Editing an antibody against SdhE

The target is FAD assembly factor SdhE: MDIDNKPRIHWACRRGMRELDISIMPFFEHDYDTLSDDDKRNFIRLLQCDDPDLFNWLMNHGEPTDQGLKHMVSLIQTRNKNRGPVAM

The starting Fv, numbered sequentially along each chain: VH: EVQLVESGGGLVQPGGSLRLSCVASGFSISWNDMNWVRQAPGKGLEWLSYINFDGTIKYYADSVKGRFTISRDNAKNSMYLQMNSLRAEDTAVYYCVRREPGTLDEDVLTEGFSWGQGTLVTVSS VL: DIVMTQSPLSLPVTPGEPASISCRSSQSLLLSGLNYLDWYLQKPGQSPQLLIYLASYRASGVPDRFSGSGSGTDFTLKISRVEAEDVGVYYCMQDLDSITFGQGTRLEIK

Folding the sequences together gives this model.
Amino acid sequence: MDIDNKPRIHWACRRGMRELDISIMPFFEHDYDTLSDDDKRNFIRLLQCDDPDLFNWLMNHGEPTDQGLKHMVSLIQTRNKNRGPVAM
Amino acid sequence: EVQLVESGGGLVQPGGSLRLSCVASGFSISWNDMNWVRQAPGKGLEWLSYINFDGTIKYYADSVKGRFTISRDNAKNSMYLQMNSLRAEDTAVYYCVRREPGTLDEDVLTEGFSWGQGTLVTVSS
Amino acid sequence: DIVMTQSPLSLPVTPGEPASISCRSSQSLLLSGLNYLDWYLQKPGQSPQLLIYLASYRASGVPDRFSGSGSGTDFTLKISRVEAEDVGVYYCMQDLDSITFGQGTRLEIK
Repeated sequence: MDIDNKPRIHWACRRGMRELDISIMPFFEHDYDTLSDDDKRNFIRLLQCDDPDLFNWLMNHGEPTDQGLKHMVSLIQTRNKNRGPVAM
Repeated sequence: EVQLVESGGGLVQPGGSLRLSCVASGFSISWNDMNWVRQAPGKGLEWLSYINFDGTIKYYADSVKGRFTISRDNAKNSMYLQMNSLRAEDTAVYYCVRREPGTLDEDVLTEGFSWGQGTLVTVSS
Repeated sequence: DIVMTQSPLSLPVTPGEPASISCRSSQSLLLSGLNYLDWYLQKPGQSPQLLIYLASYRASGVPDRFSGSGSGTDFTLKISRVEAEDVGVYYCMQDLDSITFGQGTRLEIK
């Protein structure tokens, strides 16, 4: 996947659950361009995971075994926390 | 392969009730937000109701609030719309609509939402 | 509810000519730099199909003659060269709060 294909990546940030949208979409919008190329690739790999895994990880119910994905979940949570709630 | 099939439509008198069902196949609805949308004959699309993936959050359009109740049974891969106190203006095709996750596959045509074929509800004396 | 208003409601077009459809929302659809406005085409007897998401991004498989623009409350869908297969009803839809649709614009070949 081309890390510069932002329209496709952006579309993949849209999930089947609103709860995921409010975590993933703001991170993509505000933070993706600041990521290293390796972090961008790990974000894309994270987007390939199923919604149940993403929901559990982002809601602190478990964590990925893959270290790149684990880092990315932590980064999303940290950047969102520092920015505050998006849709309210 | 992915399908949403609505059923339970029919002819009903004003003030009557109907229960619509939406059964999914080819995927599990357990992790999807789901919606009901209707289209009156010759008219546009009208969103009616939303239910989140586990049923803890439900929203309704003002036109149906208090008369319609959305529910889901994830074990049966099904969603429902209980329609009470039906009126002539409720005559429409009713669609079950799944919020479809985006995809990274550039070769896949995406629709943003998966739609069923619809079930006709006619409210007439 | 966020009210979506389209114009025109009927759009007869000569094949090969451009077409333009306007959509206005009662509230800004801009959140965190993104406009939560989609465009759909409903061909006769079919379910709606996504053309444009987030105001300006073409969905996969949509011809590049379709483009979207606008921000906040005012949005436009353009078809640079209308083809016979483009006939149907075009809807704008907001996905910011409890999805709502515009009235639809019926595009027809004249």

All structures and binding outcomes here are computed predictions, not measurements.

1. Does VH E106Y with VL L34R cost us predicted binding? Result: Yes, binding is expected to fall. In CDR-H3, Y106 only grazes target R8, where glutamate rested. In CDR-L1, R34 hydrogen-bonds to the target's P7 backbone but gives up leucine's contacts with M25 and E29. Removing an acid beside an arginine may contribute, though either edit could be responsible.

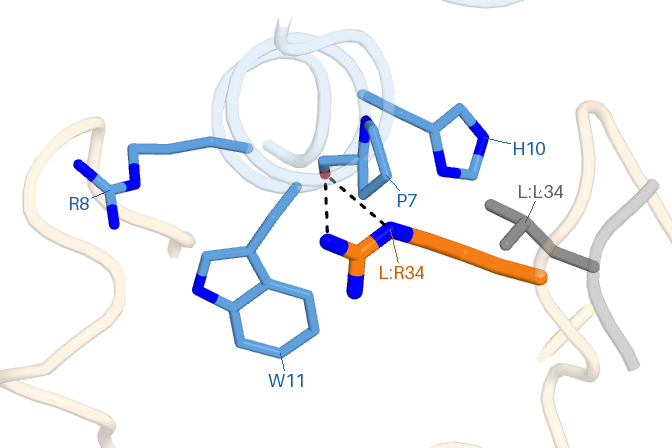
VL L34R near target P7, R8, H10 and W11, with the old binder overlaid on the new pose (old side chain gray, new orange, target blue). Each close-up shows one of several predicted models, with close polar atoms joined by dashes; some don't hold up in repeat predictions, and the text doesn't count them.

2. If I introduce VL L31Y/Y57I, does predicted binding go down? Result: No, it holds about steady. In CDR-L1, Y31 merely brushes target A87, where leucine lay against V86 and A87. In CDR-L2, I57 loses target P7. These contacts seem dispensable, but with no gain, the starting design remains our baseline.

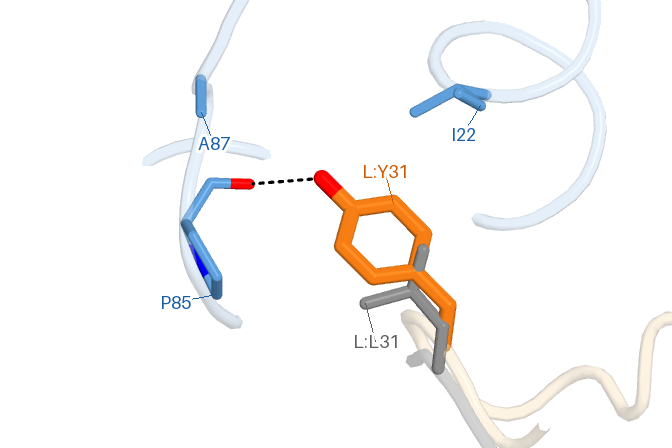
VL L31Y near target I22, P85 and A87, old binder overlaid on the new pose.

3. Had we made VL L31R/L96E, would the model show a firmer hold? Result: Yes, firmer, and this mutant becomes the baseline. R31 trades nonpolar contacts for a salt bridge with target E29, and nearby VL Y36 gains a hydrogen bond to target H10. In CDR-L3, E96 loses leucine's faint touch on target R18. The new charge pair is the likelier cause, although the edits come together.

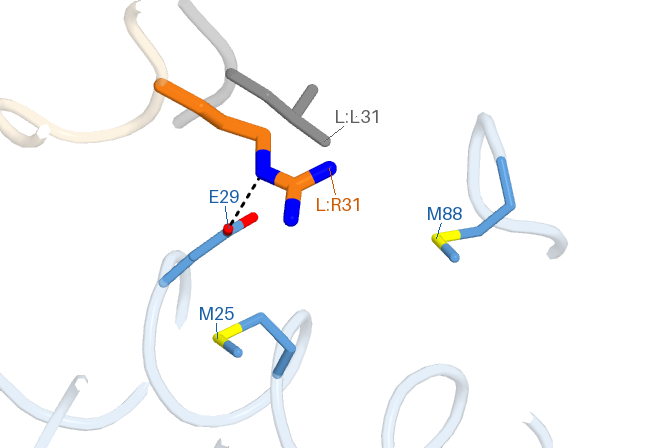
VL L31R near target M25, E29 and M88, old binder overlaid on the new pose.

4. Is predicted binding better after VH Y50W/G112F/F113N, or not? Result: It is worse. None of the new residues, in CDR-H2 and CDR-H3, keeps a stable contact. The old Y50 and F113 only skimmed the target, but G112's backbone hydrogen-bonded to target R14. VL R31 also loses its salt bridge, suggesting that the added bulk shifts the pose.

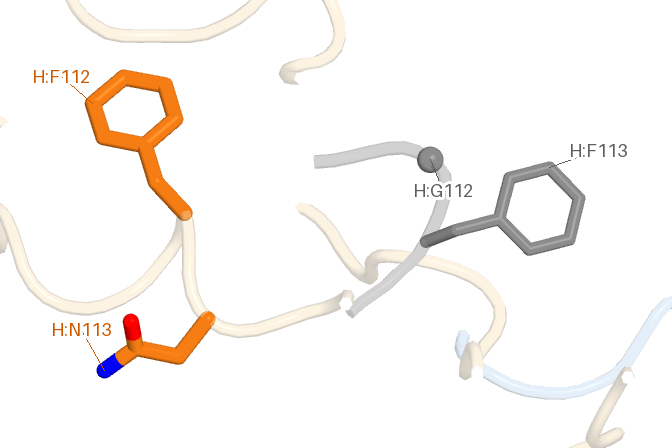
VH G112F/F113N, old binder overlaid on the new pose, with no target residue close enough to draw.

5. Do we pay for VH G102K/T103Y in predicted binding? Result: Yes, some is lost. In CDR-H3, K102 keeps glycine's backbone hydrogen bond to target R14 and adds contact with W11. Y103 shifts from grazing target R8, W11 and A12 to grazing Q48 and D50, while VH L104 loses target Q48. Perhaps larger side chains fit this stretch poorly.

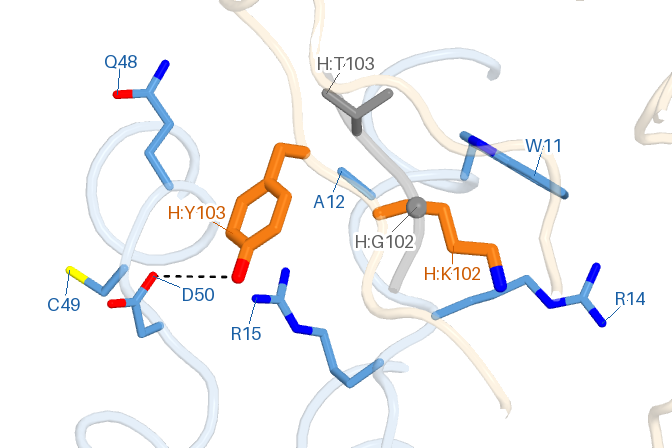
VH G102K/T103Y near target W11, A12, R14, R15, Q48, C49 and D50.

6. If I combine VH G112R with VL E96L, does modelled binding drop? Result: No, it goes up, and we carry both edits forward. Where glycine offered only a backbone bond, R112 lies against target W11 and R14. Arginine's long chain and flat tip can stack on such residues, which may outweigh repulsion from R14. VL 96 returns to its original leucine, with no lasting contact before or after.

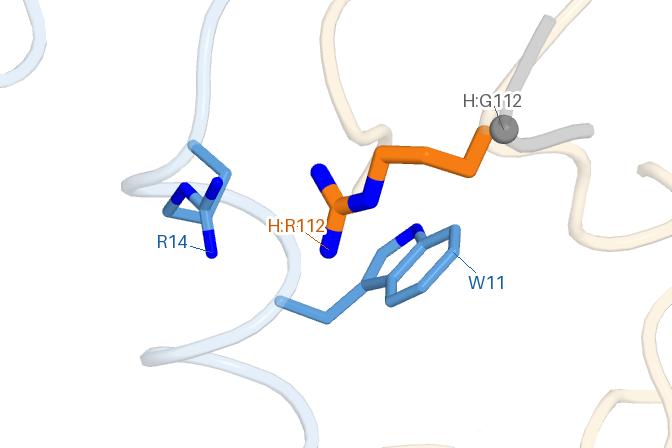
VH G112R beside target W11 and R14.

7. With VL S32V/D97T, would the binder be expected to hold on more firmly? Result: No, about as firmly as before, so the baseline stays. In CDR-L1, V32 keeps serine's contact with target E29 and adds H30. In CDR-L3, T97 gains a backbone hydrogen bond to target R18, where aspartate made no contact. Added contacts need not improve a prediction.

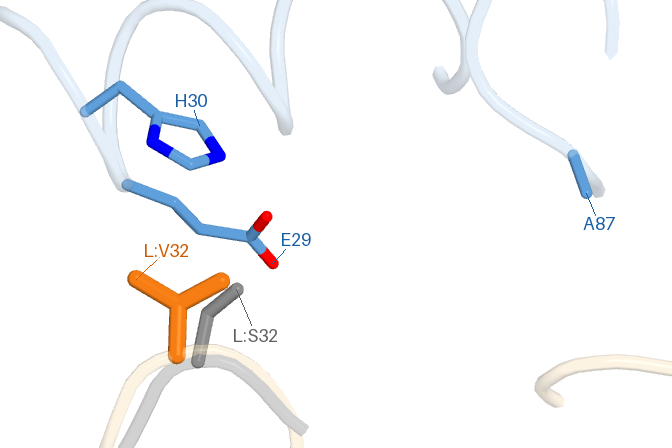
VL S32V near target E29, H30 and A87.

8. Is computed binding better after VL S32V/N35S/D97T? Result: Better, yes, and this is the new baseline. V32 still touches target E29, while T97 only brushes R18. VL D95 gains a backbone hydrogen bond to target R14. Only N35S separates this mutant from the previous one, yet neither residue at that CDR-L1 position engages the target. Its benefit is presumably indirect, perhaps through loop shape.

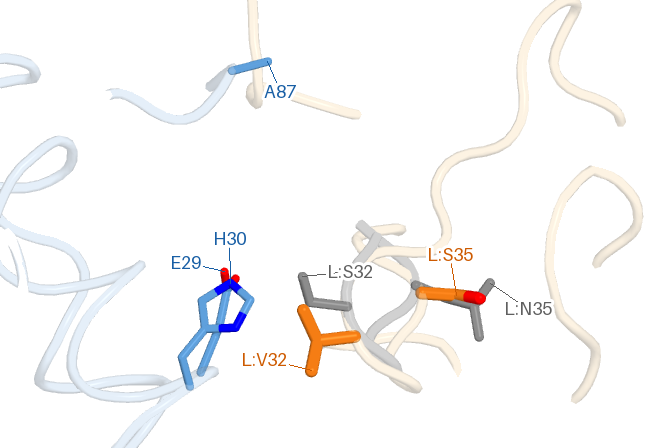
VL S32V/N35S near target E29, H30 and A87.

9. Does VH N52L/R99L cost anything in predicted binding? Result: Yes, a great deal. In CDR-H2, N52 hydrogen-bonded to target E19. In CDR-H3, R99 formed a salt bridge with target D21 and a hydrogen bond to the R15 backbone. The leucines rest against target R18, R14 and G16 but can make none of those bonds, probably leaving the acids poorly partnered.

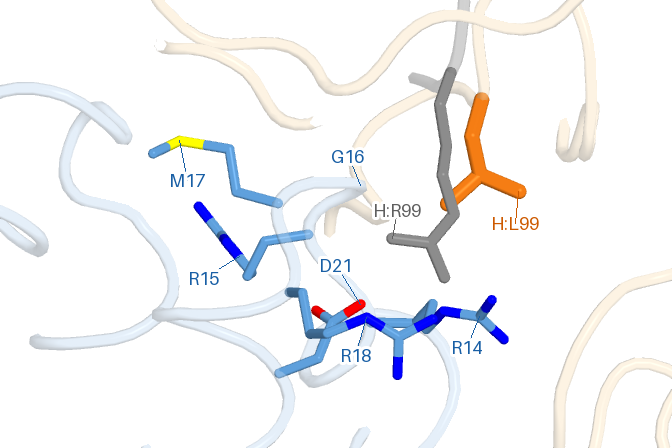
VH R99L near target R14, R15, G16, M17, R18 and D21.

10. If I introduce VH D33S/R112K and VL L54Y, does predicted binding go down? Result: Yes, steeply. In CDR-H1, S33 keeps aspartate's hydrogen bonds to the target's G16 and R18 backbone but loses M17. K112 still lies against target W11 and R14, and Y54 in CDR-L2 still touches target H10, though VL Y36 no longer does. These modest changes do not explain so large a fall.

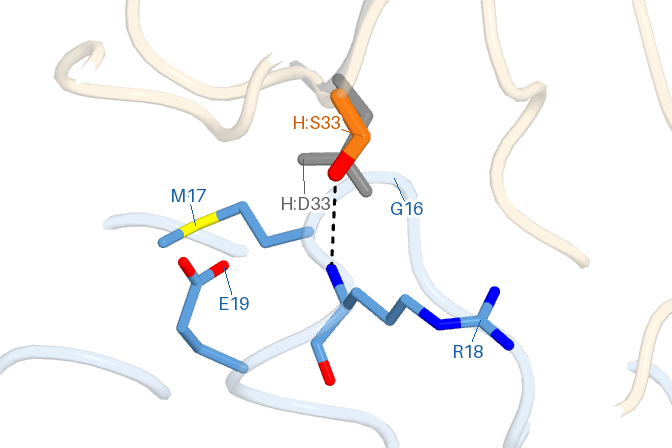
VH D33S near target G16, M17, R18 and E19.

11. Had we made VH D33P/F53P/L104F, would the modelled grip be firmer? Result: No, far weaker. P33, lacking both a backbone NH and a polar side chain, loses the bonds to target G16 and R18. In CDR-H2, P53 keeps target M17 but loses E19 and F55. VH R99 also loses its salt bridge. In CDR-H3, F104 keeps leucine's contacts and adds target I9, so the prolines look more suspect.

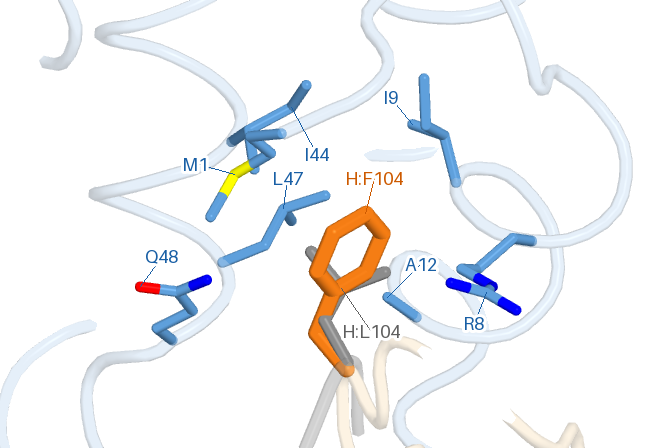
VH L104F among target M1, R8, I9, A12, I44, L47 and Q48.

12. Is predicted binding better after VH Y50H with VL Y57G/D95G, or not? Result: It is much worse. H50 loses a faint touch on target R18, and G57 loses target P7. In CDR-L3, G95 keeps the backbone bond to target R14 but cannot form aspartate's salt bridge. Since the P7 contact seemed dispensable in mutant 2, the missing charge is a plausible contributor.

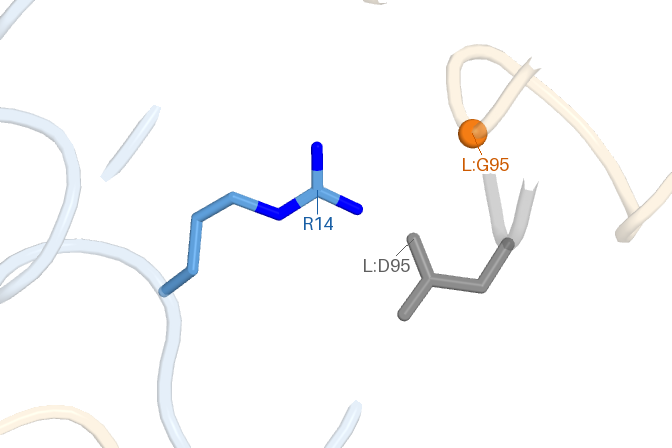
VL D95G beside target R14.

13. Is there a predicted cost to VH I57E/R99K? Result: No, binding holds about level, and we keep the baseline. In CDR-H2, E57 loses a marginal contact with target E19. K99 gives up the bond to the target's R15 backbone but preserves the D21 salt bridge. Compared with leucine in mutant 9, this suggests that positive charge is what counts here.

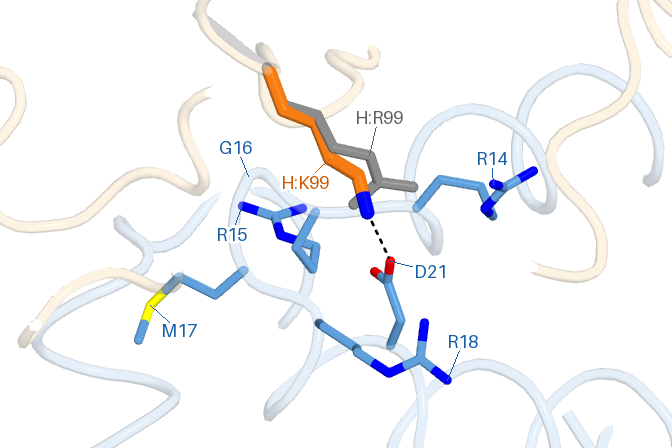
VH R99K near target R14, R15, G16, M17, R18 and D21.

14. If I introduce VH L104F/R112Y, does computed binding fall? Result: Yes, sharply. F104 fills roughly leucine's site, adding target I9 and L47. Y112 still covers target W11 and R14 but loses the hydrogen bond to R14's backbone, and VL D95 loses its own backbone bond to that residue. Extra nonpolar contact apparently cannot compensate, though neither edit is tested alone.

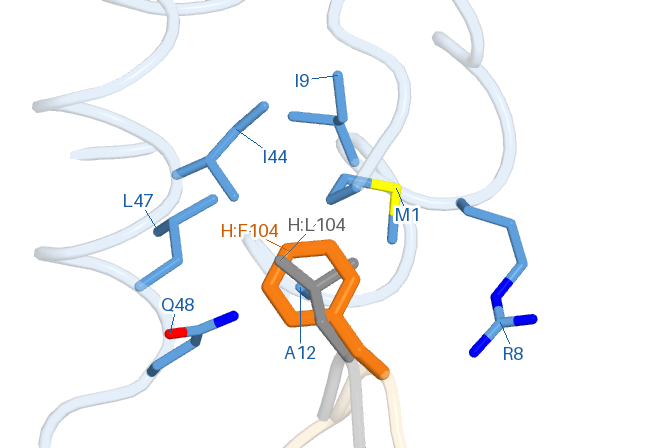
VH L104F among target M1, R8, I9, A12, I44, L47 and Q48.

15. Would VH N32Y with VL D95N give a firmer predicted hold? Result: No, a weaker one. In CDR-H1, Y32 rests on target G16, which asparagine only skimmed. N95 has nearly aspartate's shape and keeps the backbone bond to target R14, but the salt bridge disappears, as with glycine. That again points toward a need for negative charge.

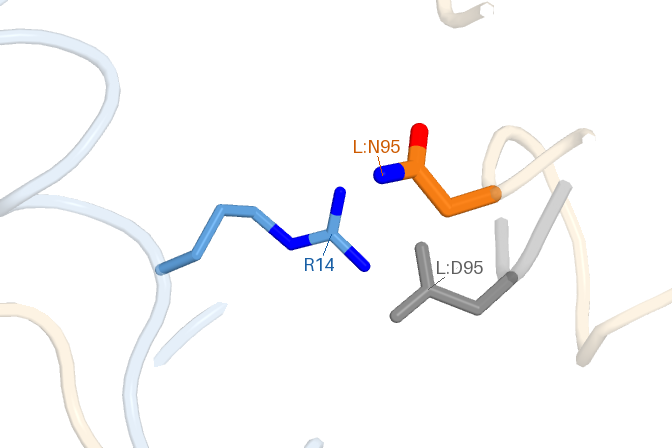
VL D95N beside target R14.

16. Is modelled binding better after VH D33S/G102P/R112F? Result: No, it is far worse. S33 again loses target M17. P102 touches target W11, A12 and R15 but loses glycine's backbone bond to R14. F112 keeps contact with target W11 and R14, without arginine's hydrogen bond. Exchanging these bonds for nonpolar contact seems a poor trade, though blame cannot be divided.

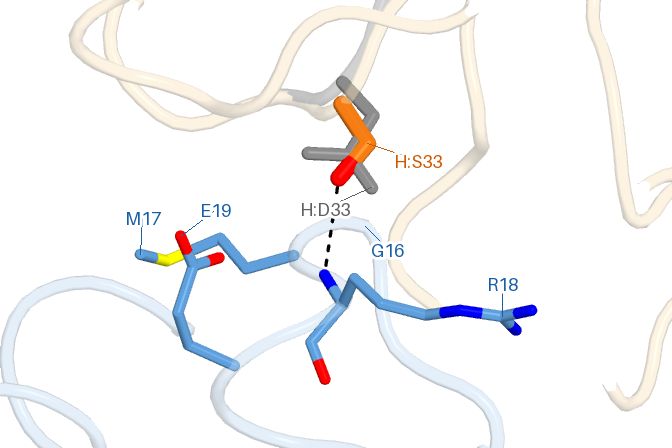
VH D33S near target G16, M17, R18 and E19.

17. Does VH G102Y with VL Y53V cost us predicted binding? Result: Yes, it declines. Y102 leans on target W11 and A12 but loses the backbone bond to R14. In the VL framework, V53 no longer reaches target P7 and W11. Lysine, proline and tyrosine at VH 102 all accompany losses, so glycine's small size may matter.

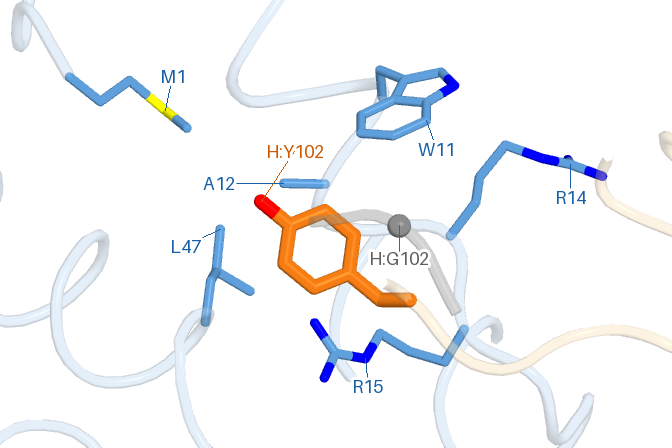
VH G102Y near target M1, W11, A12, R14, R15 and L47.

18. If I introduce VH P101Y/R112D, does predicted binding go down? Result: Yes, by a wide margin. In CDR-H3, Y101 keeps proline's contacts with target R15 and G16. D112 loses target R14 and only grazes W11. An acid might seem ideal beside an arginine, but aspartate is probably too short to cover this surface.

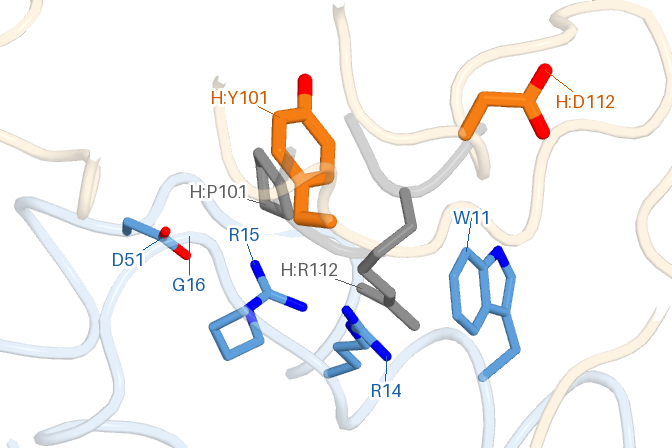
VH P101Y/R112D near target W11, R14, R15, G16 and D51.

The best design is mutant 8, which carries VH G112R and VL L31R/S32V/N35S/D97T and is predicted to bind far better than the start, with a confidently modelled interface: VH: EVQLVESGGGLVQPGGSLRLSCVASGFSISWNDMNWVRQAPGKGLEWLSYINFDGTIKYYADSVKGRFTISRDNAKNSMYLQMNSLRAEDTAVYYCVRREPGTLDEDVLTERFSWGQGTLVTVSS VL: DIVMTQSPLSLPVTPGEPASISCRSSQSLLRVGLSYLDWYLQKPGQSPQLLIYLASYRASGVPDRFSGSGSGTDFTLKISRVEAEDVGVYYCMQDLTSITFGQGTRLEIK

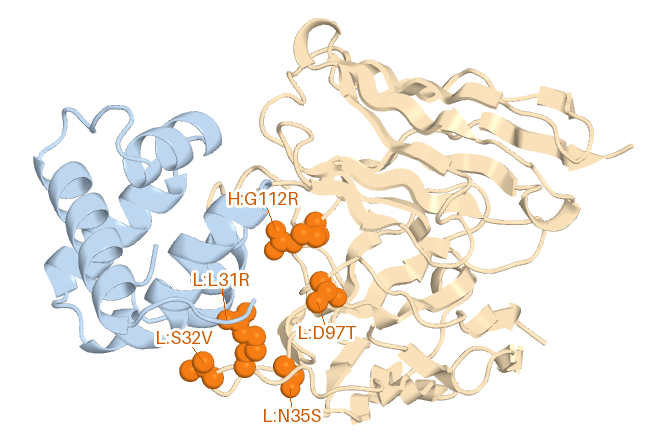
The final complex, target pale blue and binder pale orange, with side chains that differ from the start as orange spheres.

So what does SdhE want from a binder? Most edits come in groups, so the lessons for single positions are inferences. The predictions favor matched charges: an acid at VL 95 for target R14, arginine or lysine at VH 99 for target D21, and arginine at VL 31 for target E29. They favor hydrogen bonds to the target's R14 to R18 backbone from VH D33, G102 and R112, and to target E19 from VH N52.

Around these bonds, the favored design keeps nonpolar cover: VH W31 and F53 on target M17 and F55, VH L104 between target A12 and I44, and VH R112 and VL Y53 on target W11. Serine at VL 35 seems to help indirectly.

The predictions argue against neutralizing VL 95 or VH 99, enlarging VH G102 or L104, replacing VH D33 or R112, and placing prolines where backbone hydrogen bonds are needed. On this target, more contact is not expected to help when it costs a well-placed polar bond.